The surface this binder covered was mostly a run of β-strands near the N-terminus of the target, a HipA domain-containing protein from Fusobacterium, along with the loops beside them. It offered backbone for strand pairing and several aromatic side chains to pack against. The structures and binding effects described here were all computed, and none was measured.

The target sequence was: MIAKCWTIIDGKRYLLKKSTERNGKEVYSEYYIGQIAEIMEFEHTKYDIIDYYGDIVSCCQLFTDENIGFIPMEDFLERKEKFKTNINLLKIISKIYPREQLADLMLFDSLIYNTDRHLRNFGMLINNNTRKIIKAAPIFDNGNSIITLVKENSDIDKLLNRYISKIEINFDYLAKHFVCERHRQGLEKLKTFSFKRHHKYNLPDNILKKVELFIHKRAEISLKYLNKKI

The starting design, an 83-residue minibinder, was: REEEMFFEDEDYYRLIVIYRSPDGRQRLILVSLSKDDGEITIREISIDEMRRLFRQARWLLGSPRKYKIYRRLKRAFEEYRRR

Predicted structure:
């Protein structure tokens, strides 16, 4: 479970998140995983790690305010649709969520192995005054990823086959189905990607190097799928 | 310089205002709106209590209603501080 609050510091609004489990790895996941979204040129929230009154927390500037709201994907679905999983749920989402941003999000989650992208962790921005939908919200809430799954003795090849998405779809299916030509340049960069380390707060380097290797392999897999679509 | 935390838990919407009084002490004031009866309560808390409340905190991204609640709690704090 991740504790969340809105804070205002020097007139700017931030979302603070504190990990209550996993020795704070969710906080680190948000920082490191945002770098992958940046390389892929996806719209995403930018996370930092700070000390907030003795707690190590992730920090991002809010993308909502009095005028710009967020509606989770769950709130667009009828009650019976919310309980669907796998391909059936994905088909329903595909009719509502913008096609290009869905491809970006699904590919992204297949690269980082986000196992907890539930229906309240993505959605749309709304103009609160006119009630009109504006666009897909930026990618946010990356606290669950390969960063939280890997251990010092993990075998990366076994991890590639162990997990599925929150909506119960294989990550390789997501990569194959959603990768497209605009993703090629970012994926090529990810083949040799290394995380920028935080100036103060980092996970052990051997863990980060394992995650880097995992990302290299996911990028290679995604590029193989892209090349076969021609 | 004034800092604020706004969040909710199961029973309350909460605003914590963190500031330094003129004598240099750091003060933490908790303003809580009860979801059950709408009563607003205000009390001073410690950093340790703030950290415990933060463990139970949740906040869903933006809606006009939540910003309206925030402004209501902030006004209550400002009235309290004037006394």

Every edit was made on the binder, using the best design so far as the parent sequence.

Trial 1 was M5F + L61V. M5, in the binder's first strand, lay against target C5 and Y52, while loop residue L61 nestled among target F63, F70 and F140. Together the edits yielded a far looser predicted binder. No reliable complex emerged, so there were no new contacts to inspect. The ring may have been too bulky, or valine too short to reach the phenylalanines.

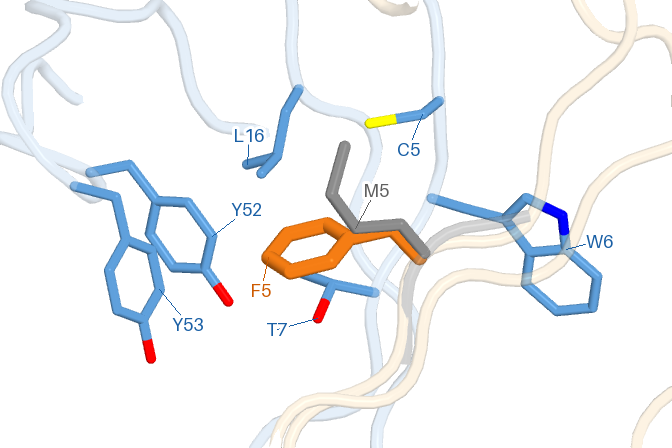
M5F near target C5, Y52 and Y53, with the old side chain gray, the new one orange and target residues blue. These views use one predicted model apiece and draw its polar contacts as dashes; only those that persist from model to model count as bonds in the text.

Trial 2 was E4K + I18D. E4 made backbone hydrogen bonds with target T7 and I8, and I18, in the second strand, rested on target Y53. Predicted binding was severely impaired, and the binder could not be placed with confidence. Putting a carboxylate where a hydrophobic side chain had met a tyrosine was a plausible cost, though the charge reversal could also have contributed.

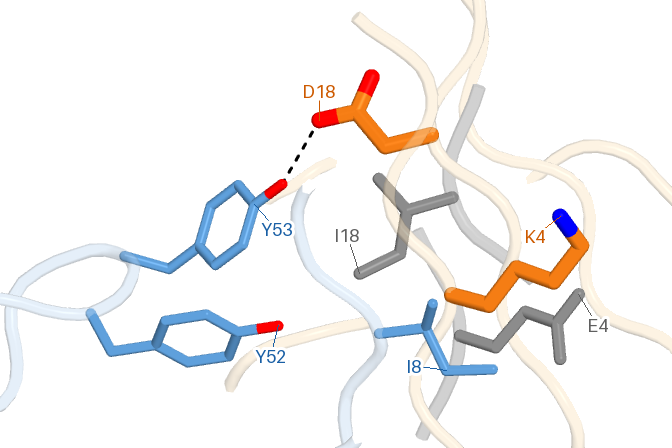
E4K + I18D with target I8, Y52 and Y53.

Trial 3 was I18W + F54M. I18 touched target Y53, and F54, in the first helix, sat among target A3, K4, C5, L16, K18 and V57. The modelled interaction lost a great deal of strength against the parent sequence, again leaving no trustworthy arrangement. Methionine may have filled the phenylalanine's broad site poorly, or tryptophan may have crowded its neighbours.

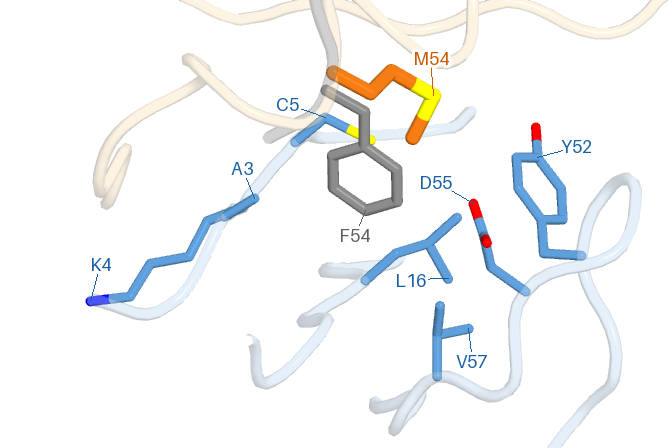
F54M among target A3, K4, C5, L16, Y52 and V57.

Trial 4 was I47L + S63T. I47, in the first helix, grazed target Y53, and loop residue S63 had no consistent partner. This variant was predicted to bind about as strongly as the parent sequence, which was retained. L47 packed more fully on target Y53 and T63 brushed target F70, but these conservative swaps apparently added little.

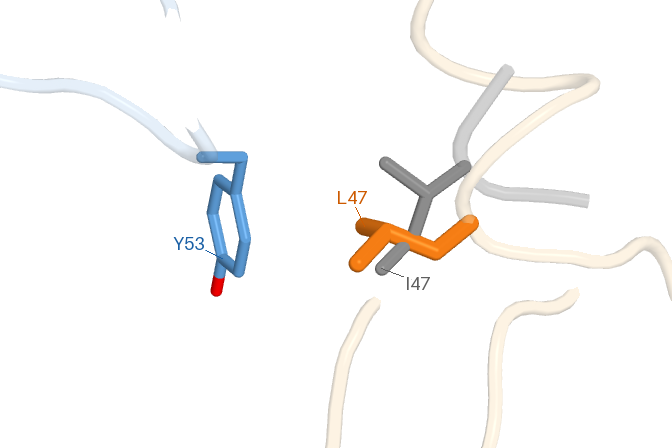
I47L beside target Y53.

Trial 5 was E4L + W59A. E4 paired with the target strand and leaned on target I8, while loop residue W59 covered target K4, W6 and L15. The pair yielded a far tighter predicted binder, which became the parent sequence. L4 kept the backbone bonds and the contact with target I8, A59 sat against target K4 and C5, and binder E3 gained a hydrogen bond to target Y52. Leucine may have suited the nonpolar isoleucine better, and alanine may have let the loop settle closer, but their contributions could not be separated.

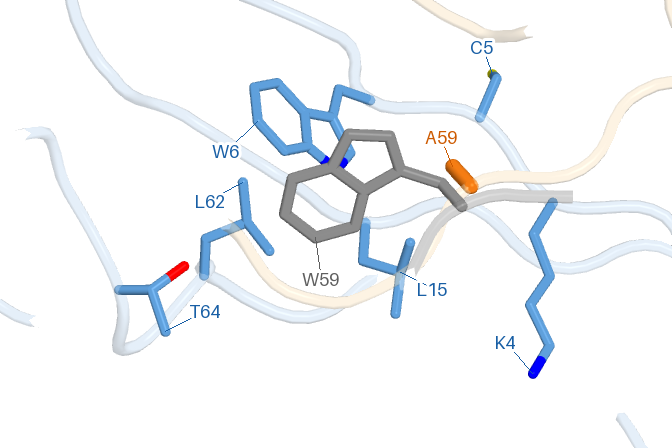
W59A with target K4, C5, W6 and L15.

Trial 6 was I47K + L60P. I47 only skimmed target Y53, and loop residue L60 hydrogen-bonded through its backbone to target W6. Computed binding was essentially unchanged, so neither edit was kept. K47 still skimmed the tyrosine and P60 preserved the backbone bond, which suggested that these contacts depended little on the side chains.

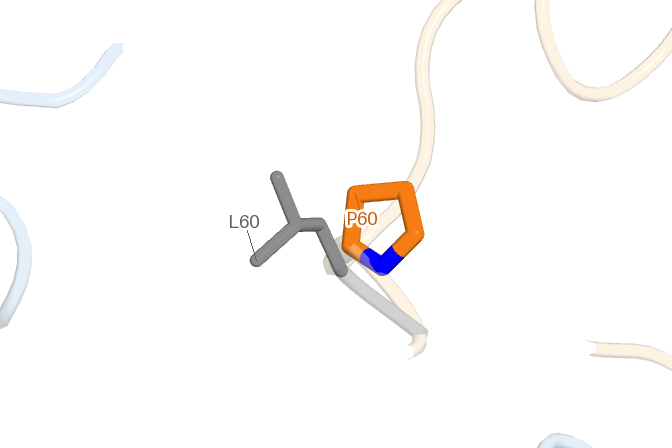
L60P, with no target residue near enough to be drawn.

Trial 7 was M50T + A59L. M50, in the first helix, pressed on target Y53, and A59 on target K4 and C5. The predicted interaction lost much of its strength. T50 had no lasting contact with the target, whereas L59 additionally reached target W6, and binder E3 lost its bond to target Y52. Renewed bulk at binder position 59 would fit trial 5 as an explanation, but losing the methionine's packing was just as plausible.

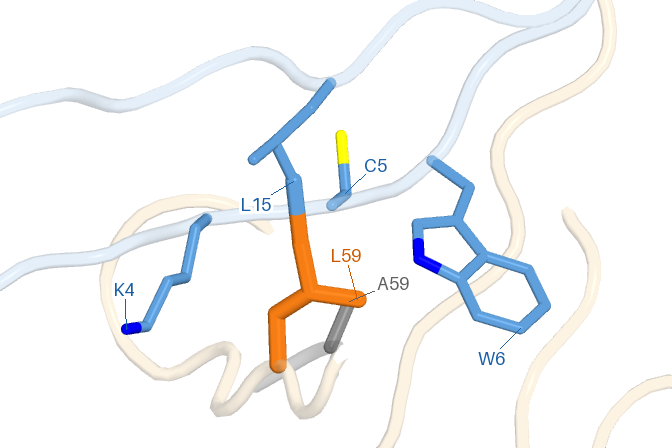
A59L with target K4, C5, W6 and L15.

Trial 8 was L60P + P64K. L60 made its backbone bond to target W6, and P64, at the start of the second helix, touched target N128. This variant was predicted to bind more strongly than the parent sequence and replaced it. Both contacts persisted, so they did not explain the gain. Proline may have stiffened the loop, or lysine may have complemented nearby acidic target residues. Trial 6 pointed toward P64K without isolating it, since I47K could have masked a benefit from L60P.

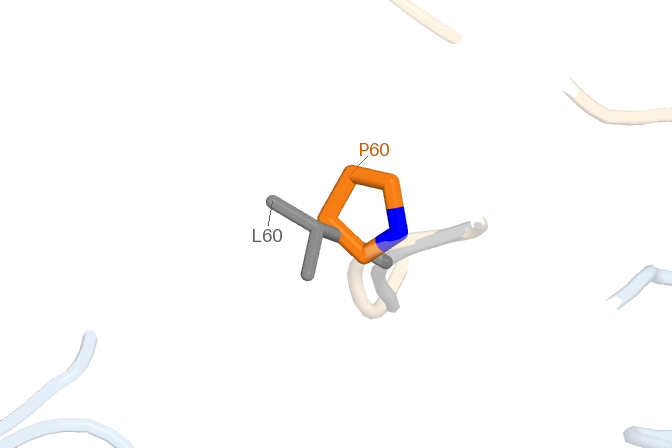
L60P in the binder, with no target residue within drawing range.

Trial 9 was L28I + K64R. L28, in the third strand, had no regular target contact, and K64 lay against target N128. These edits yielded a looser predicted binder and were dropped. I28 stayed out of the interface, while R64 still touched target N128 but came close to target R131. Repulsion between the arginines was a likely cost, although an effect of I28 on the binder's own packing remained possible.

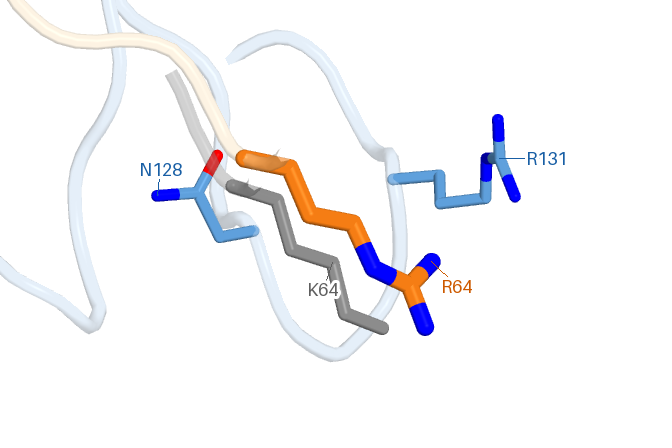
K64R with target N128 and R131.

Trial 10 was R55S + Y70L. R55, in the first helix, sat near target K18, and Y70, in the second, rested on target I8. Modelled binding improved, and both edits entered the parent sequence. S55 hydrogen-bonded to target K18, while L70 made only glancing contact with target W6 and I8. Trading a repulsion between positive charges for a hydrogen bond seemed the simplest explanation, though R55S was never tested alone.

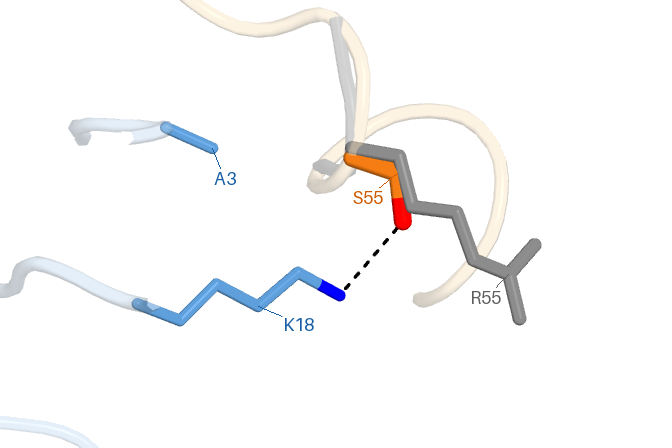
R55S with target A3 and K18.

Trial 11 was F54Y + Y67F. F54 occupied its site around target C5, Y52 and V57. Y67, in the second helix, lay across target W6, R13, T64, D65 and E66, hydrogen-bonding to T64 and D65. The computed interaction lost strength against the parent sequence. Y54 kept its packing and added a bond to the backbone of target L16, but F67 lost its hydrogen bonds. Either that loss or the cost of burying the new hydroxyl on Y54 could have been responsible.

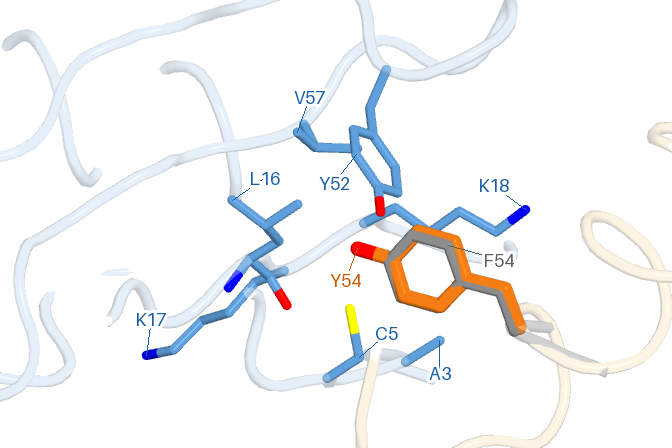
F54Y among target A3, C5, L16, K18, Y52 and V57.

Trial 12 was K66Q + Y67M. Both second-helix residues touched target W6, and Y67 also bonded to target T64 and D65. This variant was expected to bind about as strongly as the parent sequence, which stayed in place. Q66 still met target W6, and M67 packed against target W6 and R13 without the tyrosine's hydrogen bonds. In the binder loop, L61 gained a backbone bond to target T64 as G62 lost its bonds to target T64 and F70. The tyrosine's bonds thus looked dispensable here, a reason not to blame trial 11 on their loss alone.

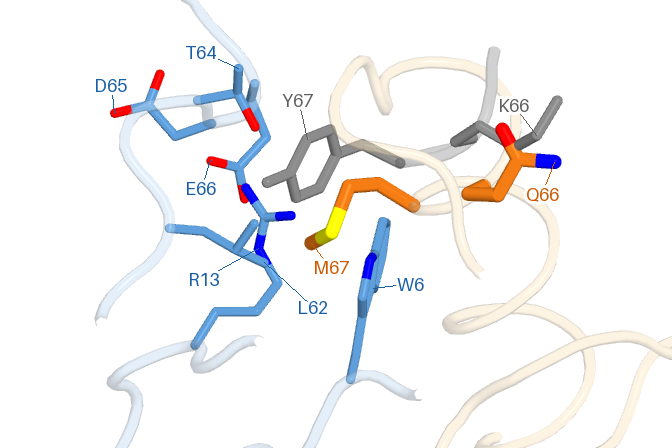
K66Q + Y67M with target W6, R13, T64, D65 and E66.

Trial 13 was F6E + L70I. F6, in the first strand, met target W6 with both backbone and side chain, and L70 lightly touched target W6 and I8. The combination yielded a much looser predicted binder. E6 kept the backbone pairing but left the tryptophan's side chain for target I8 and a salt bridge with target R13. I70 packed against target W6, and binder G62 lost its backbone bonds. An ion pair was probably poor compensation for the aromatic packing, though L70I may have shared the blame.

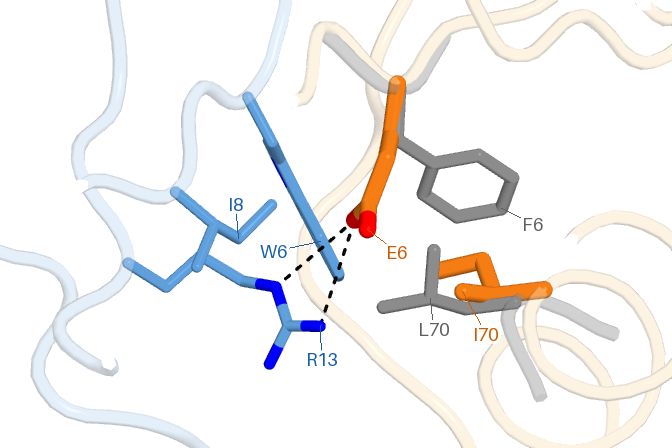
F6E + L70I with target W6, I8 and R13.

Trial 14 was I18V + S63E. I18 rested on target Y53, and S63 just reached target N128. Predicted binding was impaired. V18 now only grazed the tyrosine, E63 found no stable partner, and binder G62 lost its bond to target T64. The shorter side chain may have loosened the packing, or glutamate may have disturbed the loop.

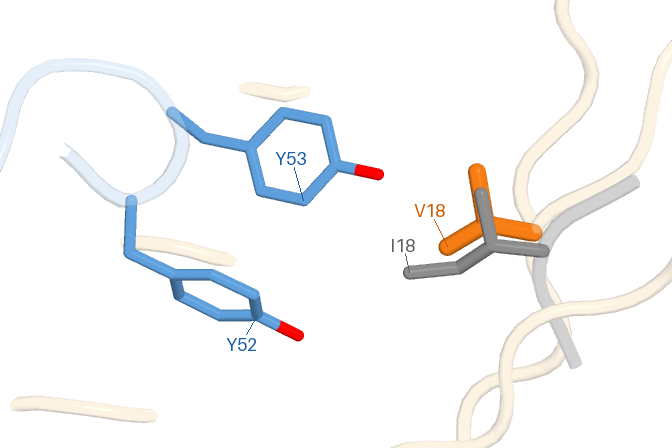
I18V with target Y52 and Y53.

Trial 15 was S55G + G62N. S55 bonded to target K18, and G62 used its backbone to hold target T64 and F70. The modelled interaction lost strength against the parent sequence. G55 kept only faint contacts, and N62 exchanged the glycine's bonds for packing against target T64 and a bond to the backbone of target I68. Binder L61 also came away from target F63 and F70. Asparagine probably reshaped the loop, while glycine at position 55 removed a hydrogen bond and may have weakened the helix.

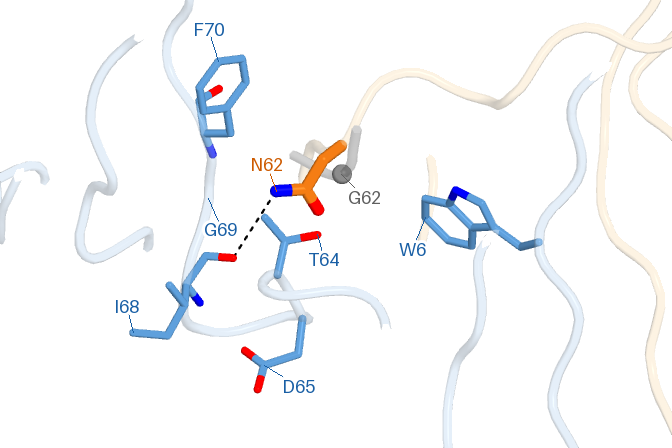
G62N with target T64, I68, G69 and F70.

The best design overall came from trial 10, carried E4L + R55S + W59A + L60P + P64K + Y70L, and was predicted to bind far better than the start, through a confidently modelled interface: REELMFFEDEDYYRLIVIYRSPDGRQRLILVSLSKDDGEITIREISIDEMRRLFSQARAPLGSKRKYKILRRLKRAFEEYRRR

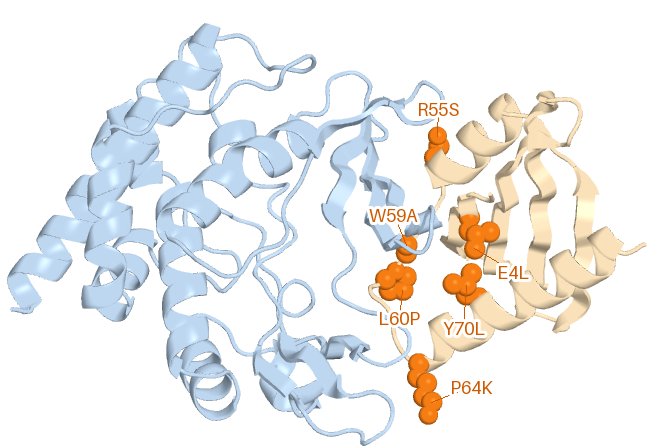
The final complex, with the target pale blue, the binder pale orange and side chains that differ from the start as orange spheres.

Bearing in mind that every edit came in a pair, the predictions favored a binder strand paired with target W6 through I8, carrying leucine at position 4, methionine at 5 and phenylalanine at 6. They favored binder I18 and M50 as hydrophobic partners for target Y53, and binder F54 in the site around target C5 and V57. In the binder loop, they leaned toward a small residue at 59, leucine at 61 for the target's phenylalanines, and glycine at 62. A small polar residue at binder position 55 suited target K18, lysine fared well at binder position 64, and binder positions 47, 66 and 67 tolerated some change. The things to avoid, as modelled, were acidic residues against target W6 or Y53, arginine beside target K18 or R131, and shortening the hydrophobic side chains that reached target Y53 and the phenylalanine cluster.